# Side chains at the interface of a minibinder and an XRE-family regulator

A phenylalanine stands near the start of the target's last helix, with aspartates close by and a run of leucines beyond it, so a binder meets oily surface and negative charge side by side. The target is a transcriptional regulator with an XRE-family helix-turn-helix domain from Eubacteriales, and its sequence here may cover only one domain.

Target sequence: MDENYIPLRLAQLRTKKGISAREMSLSLGQAEDYISDIESKNNTPSMDHFLLICEYLGISPREFFDEENPNPILLHELITELEPLGDQDFDNLLNLLFEGQKKIRE

The binder is a helical miniprotein of 94 residues.

Starting sequence: GYEEEAKRIIKYIKKQIKVLEEEIDELAKKYKLNPDKDELVAKRHESAPTRYALVAVLIRNNLLEQLDVLQNATPEELENYIREFKAFKRKFLN

Predicted structure:
Amino acid sequence: MDENYIPLRLAQLRTKKGISAREMSLSLGQAEDYISDIESKNNTPSMDHFLLICEYLGISPREFFDEENPNPILLHELITELEPLGDQDFDNLLNLLFEGQKKIRE
Amino acid sequence: GYEEEAKRIIKYIKKQIKVLEEEIDELAKKYKLNPDKDELVAKRHESAPTRYALVAVLIRNNLLEQLDVLQNATPEELENYIREFKAFKRKFLN
């Protein structure tokens, strides 16, 4: 088990979300260097703070520790973009996905 | 050349398919959905979870087809399939 897993995974997932360590720290109600200290191994989050970090990233603790899942945030972000679509806009999206598949096989 | 880029893309696609299959399973269990494409299409306007599951299934299916064409591509075909994958990734996986 690699002691570097949490720092590296946190940096990976935060970067995929497109947010700075400083902004994430402040959003969690912490000092501005809180996340960067974790990522540089200068601090270790409490269990309560780790759960808040996962909640902020929009993932479960299981997804955080899933080494084989390179982007657990991807589907969550796609779902957020789908939520405001009305019925017709959603059907238009489906047509784009279906058209891509037909072209490959036809 | 394009062969090494195709190998990296194939590895990426396989991992994304695994992620999507796990997400589809979690959505199906949580919301008691049938993850069959035709069932999801029929019910797509009944709930937000049904829509999420359908999009995940369709993206997974598209990636399976792209995996197949990349694995069977001639060297002359690789550039085109790689370009098509990058366009799909930009639109639906970012």

Structures and outcomes alike are computed rather than measured, so each verdict on binding is a prediction from a modeled interface. Every variant is made from, and compared with, the working design, meaning the best design so far.

## 1. Phenylalanine in place of Leu54, leucine in place of Phe92

This variant ranks lower than the starting design. The edits put a larger, aromatic side chain in the binder's third helix and a smaller, aliphatic one in its fourth. Neither design can be placed reliably on the target, so contacts cannot explain the loss or assign it to either edit.

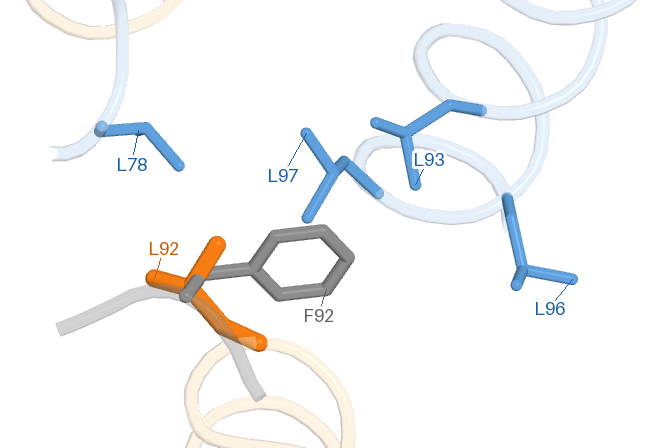
Leucine in place of binder Phe92, with the old side chain gray, the new one orange, and target Leu78, Leu93, Leu96 and Leu97 blue. The close-ups each come from a single predicted structure, whose polar contacts are dashed; some don't hold up in repeat predictions, and the text doesn't count them.

## 2. Phenylalanine in place of Leu54

Alone, this edit is expected to hurt. Both side chains are hydrophobic, which suggests that the ring's size or shape is the difficulty, although the binding geometry remains uncertain. Leucine stays.

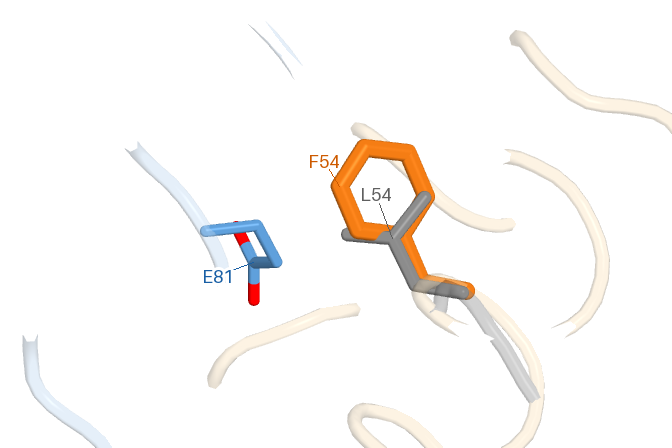
Phenylalanine in place of binder Leu54, with target Glu81 and the old binder overlaid on the new pose.

## 3. Glutamine in place of Glu26

The variant ranks about level with the working design. Glutamine keeps the length of this first-helix side chain while removing its charge. That alone yields no dependable placement on the target, and the edit is set aside.

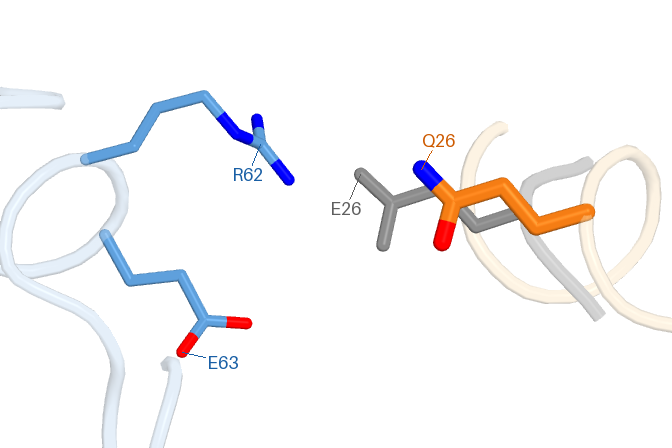
Glutamine in place of binder Glu26, with target Arg62 and Glu63.

## 4. Histidine in place of Arg51

This variant is predicted to bind more weakly. The binder's third helix loses a long, positive side chain and gains a shorter, mostly neutral ring. Either reach or charge could matter, but the modeled complex is too uncertain to say.

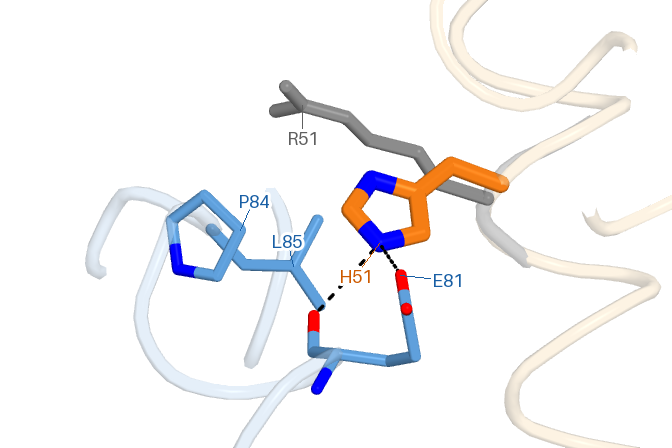
Histidine in place of binder Arg51, with target Glu81, Pro84 and Leu85 and the old binder overlaid on the new pose.

## 5. Valine in place of Arg51

The edit is predicted to be damaging. Valine has no charge, forms no side-chain hydrogen bonds and suits a helix less well. There are still no trustworthy contacts to consult, but both replacements suggest that a long, charged side chain is useful here. Arginine stays.

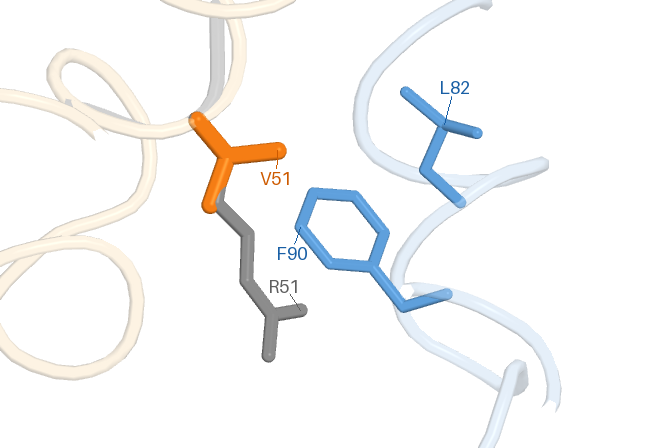
Valine in place of binder Arg51, with target Leu82 and Phe90 and the old binder overlaid on the new pose.

## 6. Isoleucine in place of Val19

The ranking hardly moves. Isoleucine adds a carbon to this first-helix side chain while preserving its branched, nonpolar character. The binder's position remains unresolved, and the working design keeps valine.

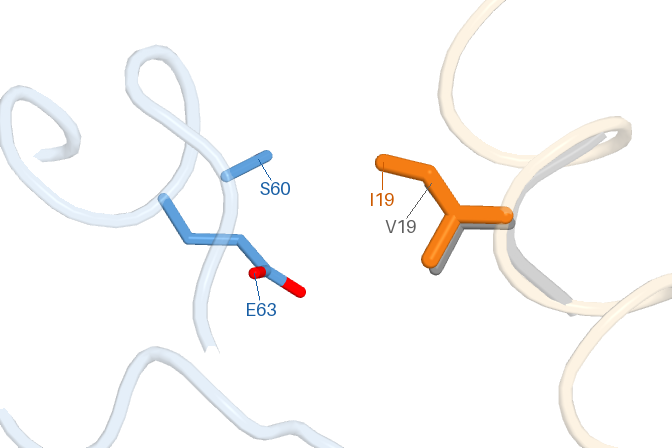
Isoleucine in place of binder Val19, with target Ser60 and Glu63 and the old binder overlaid on the new pose.

## 7. Tryptophan in place of Leu54

This variant ranks lower and is dropped. Tryptophan is bulkier still than phenylalanine, and their shared result suggests that this position accommodates rings poorly. Without a reliable model of the complex, crowding is only a possible cause.

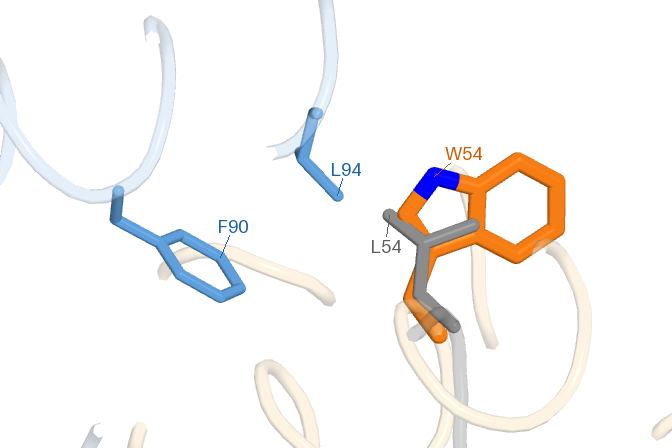
Tryptophan in place of binder Leu54, with target Phe90 and Leu94.

## 8. Tyrosine in place of Glu26

This variant is predicted to bind far more tightly and becomes the working design. The binder now takes a well-defined position, with its Tyr26 lying against the target loop formed by Glu68, Asn69 and Pro70.

Aromatic rings pack well against proline, and the added surface plausibly helps settle the first helix on this loop. Removing a negative charge near target Glu68 seems insufficient as an explanation, because glutamine removes it too and brings no gain.

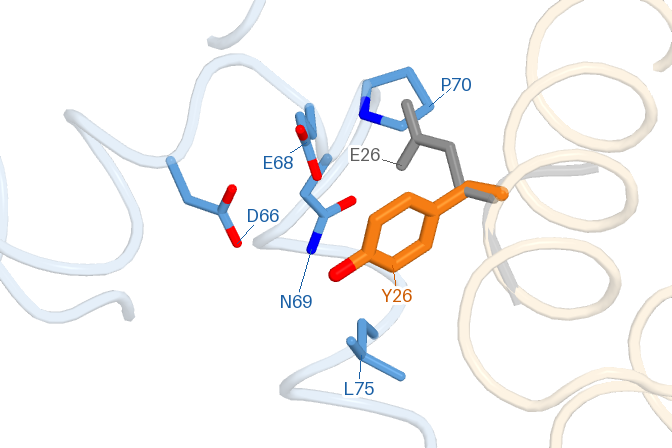
Tyrosine in place of binder Glu26, with target Asp66, Glu68, Asn69, Pro70 and Leu75 and the old binder overlaid on the new pose.

## 9. Valine in place of Gln66

The edit is predicted to be tolerated, with no clear benefit. Either side chain, projecting from the binder's third helix, rests against target Ile104. Binder Asn62 gains hydrogen bonds to the backbone of target Leu97 and Gln101, yet the ranking does not follow, and glutamine stays.

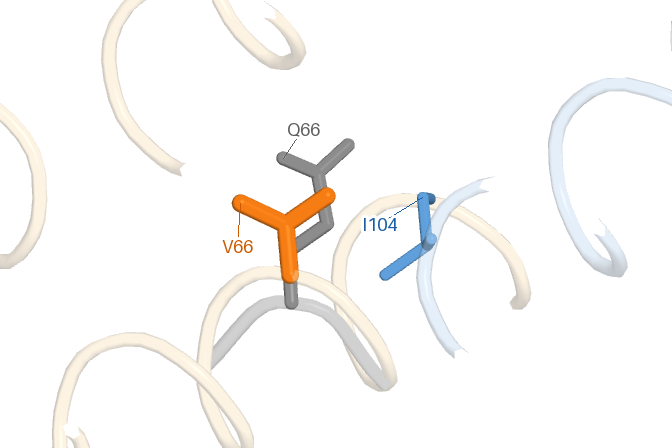
Valine in place of binder Gln66, with target Ile104.

## 10. Serine in place of Asp68, asparagine in place of Tyr81

Together these edits leave the ranking about the same. Binder Asp68 forms a salt bridge with target Arg105, and binder Tyr81, in the fourth helix, grazes target Ile104. Neither replacement keeps a steady contact, and binder Val69 also loses its packing against Ile104. These contacts appear dispensable in this setting, but the edits offer no gain and are not kept.

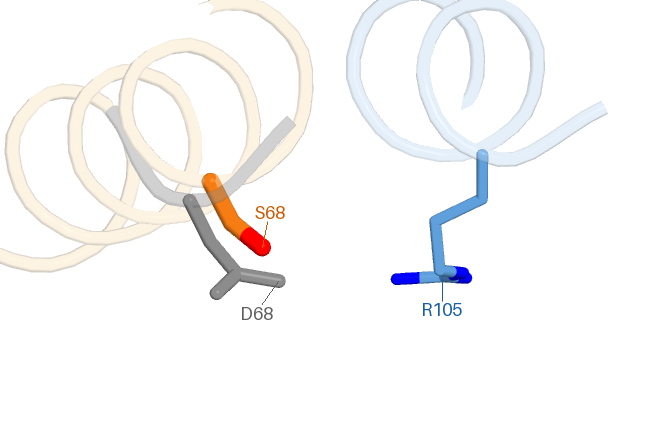
Serine in place of binder Asp68, with target Arg105.

## 11. Tyrosine in place of Leu20, lysine in place of Glu84

The pair is predicted to be advantageous, and both edits join the working design. In the first helix, binder Tyr20 packs against target Leu74, which leucine only brushes. In the fourth, binder Lys84 donates hydrogen bonds to the backbone of target Lys103 and Glu106, whereas glutamate has no steady partner.

A positive side chain suits the exposed carbonyl oxygens at the end of a helix, and a ring offers a leucine more surface. Either could account for the gain, so neither earns sole credit. Elsewhere, binder Glu65 gains packing against target Arg105, while binder Glu23 loses its packing against target Asn71.

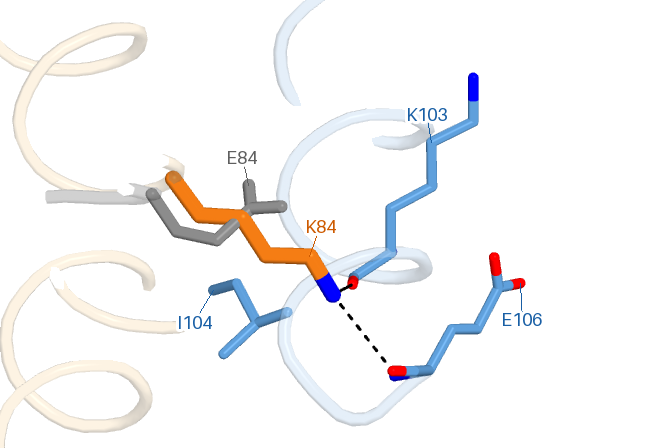
Lysine in place of binder Glu84, with target Lys103, Ile104 and Glu106.

## 12. Asparagine in place of both His45 and Lys84

This variant ranks alongside the working design and is not adopted. His45, in a binder loop, lies against target Asp87 and hydrogen-bonds to target Asp91, while asparagine only skims Asp87. Binder Asn84 gives up lysine's backbone hydrogen bonds for a faint contact with target Lys103. Those bonds may therefore contribute little, although paired edits can mask each other.

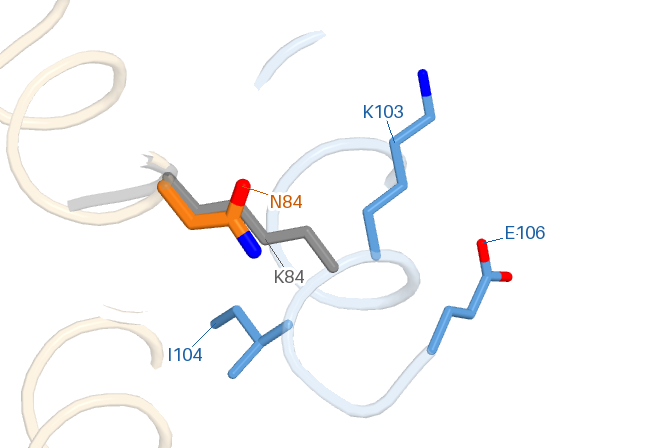
Asparagine in place of binder Lys84, with target Lys103, Ile104 and Glu106.

## 13. Aspartate in place of Tyr26

Predicted binding is essentially unchanged. Aspartate still packs against target Pro70 but loses tyrosine's contacts with target Glu68 and Asn69.

This qualifies variant 8: the position does not always need a ring, and it can accept a negative charge. Perhaps the edits at binder positions 20 and 84 now help hold the complex in place, or the shorter aspartate fits where glutamate does not. The contacts do not settle the matter. Tyrosine stays.

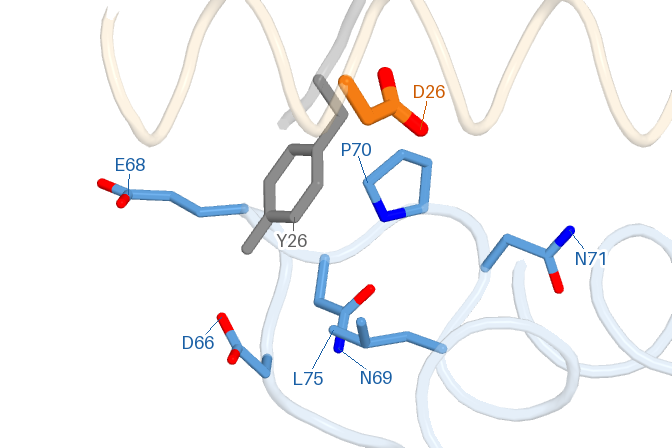
Aspartate in place of binder Tyr26, with target Asp66, Glu68, Asn69, Pro70, Asn71 and Leu75.

## 14. Glutamate in place of His45

The edit is expected neither to help nor to hurt. Glutamate keeps the packing against target Asp87, loses the hydrogen bond to target Asp91 and brings its negative charge close to both. Repulsion would ordinarily carry a cost, which water or loop flexibility may soften here. The working design keeps histidine.

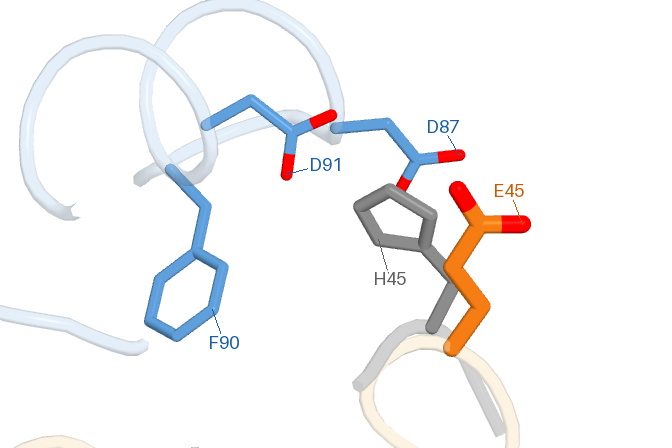
Glutamate in place of binder His45, with target Asp87, Phe90 and Asp91.

## 15. Phenylalanine in place of His45

This variant ranks about the same and is set aside. The ring rests on target Asp87 but cannot supply the hydrogen bond to target Asp91, and binder Tyr52 loses contact with target Leu78. Since amide, acidic and aromatic replacements are all tolerated, this loop position appears undemanding.

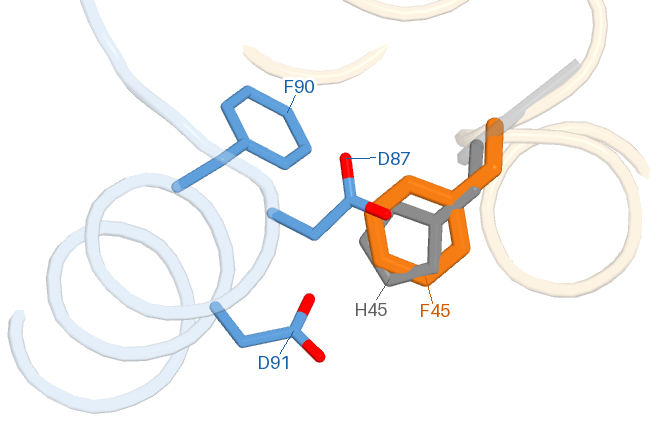
Phenylalanine in place of binder His45, with target Asp87, Phe90 and Asp91.

## 16. Aspartate in place of Val19

The variant ranks far higher and becomes the working design. Valine makes only glancing contact with target Asn71 and Leu74, whereas aspartate forms a salt bridge with target Lys16. A helical turn away, binder Glu23 gains packing against target Pro70 and Asn71 and a hydrogen bond to the latter's backbone. Binder Tyr52 loses its contact with target Leu78.

Isoleucine brings no gain at this position in the starting design, so charge pairing, together with closer seating of the first helix, is the likely explanation.

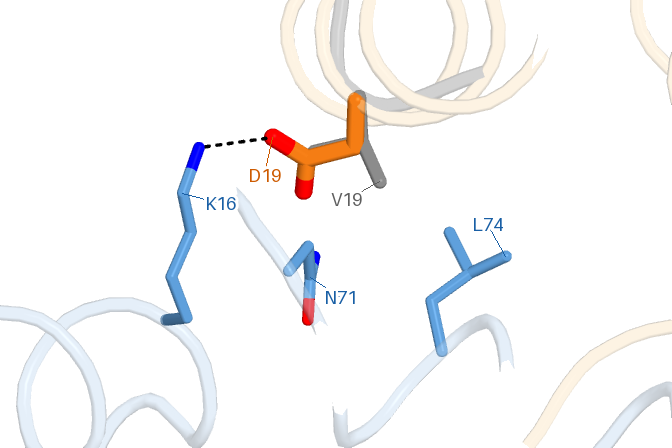
Aspartate in place of binder Val19, with target Lys16, Asn71 and Leu74.

## 17. Valine in place of Gln66

In the updated working design, this edit is predicted to be tolerated but brings no advantage. Valine preserves the packing against target Ile104. Binder Asn62 gains hydrogen bonds to the backbone of target Leu97 and Gln101 and packs against the latter. Meanwhile, binder Glu65 loses its hydrogen bond to target Gln101 and its packing against target Arg105. The gains and losses may cancel, and glutamine stays.

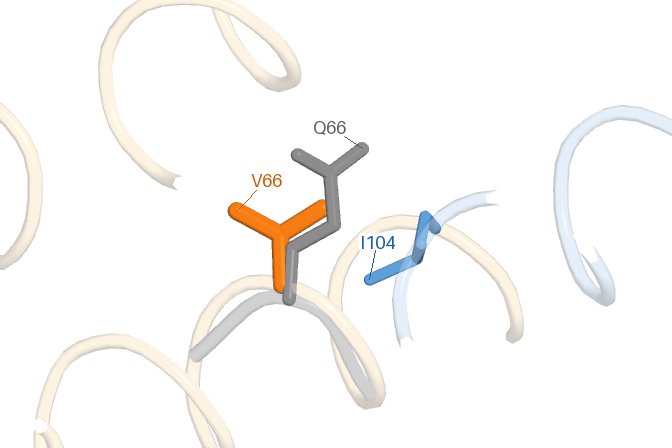
Valine in place of binder Gln66, with target Ile104.

## The resulting design and what the target favors

Variant 16 is the best overall, ranking far above the start with a confidently modeled interface. It carries aspartate in place of Val19, tyrosine in place of Leu20, tyrosine in place of Glu26 and lysine in place of Glu84.

Final sequence: GYEEEAKRIIKYIKKQIKDYEEEIDYLAKKYKLNPDKDELVAKRHESAPTRYALVAVLIRNNLLEQLDVLQNATPEELENYIRKFKAFKRKFLN

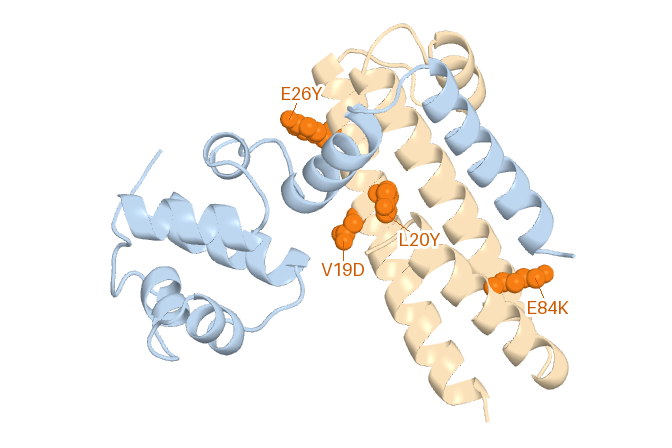
The whole final complex, with the target pale blue, the binder pale orange and side chains that differ from the start as orange spheres.

Along the binder's first helix, the predictions favor complementary charges combined with broad packing surfaces. Binder Asp19 and Glu22 pair with target Lys16, and binder Lys30 pairs with target Asp66. Binder Tyr20, Glu23 and Tyr26 lie along the target from Glu68 to Leu75, and Tyr26 also hydrogen-bonds to target Asp66. The large gains come from an acid at binder position 19 and tyrosine at 26, although aspartate serves about as well at 26 in a later setting.

At the center, the models favor hydrophobic side chains bordered by arginines. Binder Leu54 and Val55 meet target Phe90, the phenylalanine near the start of the last helix. Binder Tyr52 covers target Ile79 and Leu82, while binder Leu58 and Phe92 share target Leu97. Binder Arg51 and Arg44 also lie against Phe90 while pairing with target Asp87 and Asp91, respectively. This arrangement plausibly explains the edits to avoid, all tested in the starting design: aromatic rings in place of Leu54, and histidine or valine in place of Arg51.

The predictions are more permissive at the edges. Binder Glu65, Gln66, Asp68, Val69 and Lys84 engage the target's C-terminal end, but replacements at binder positions 66, 68 and 84, as at loop position 45, can leave the ranking about level. They favor preserving the central leucine and arginine, packing against the loop around target Pro70 and offering an acidic partner to target Lys16.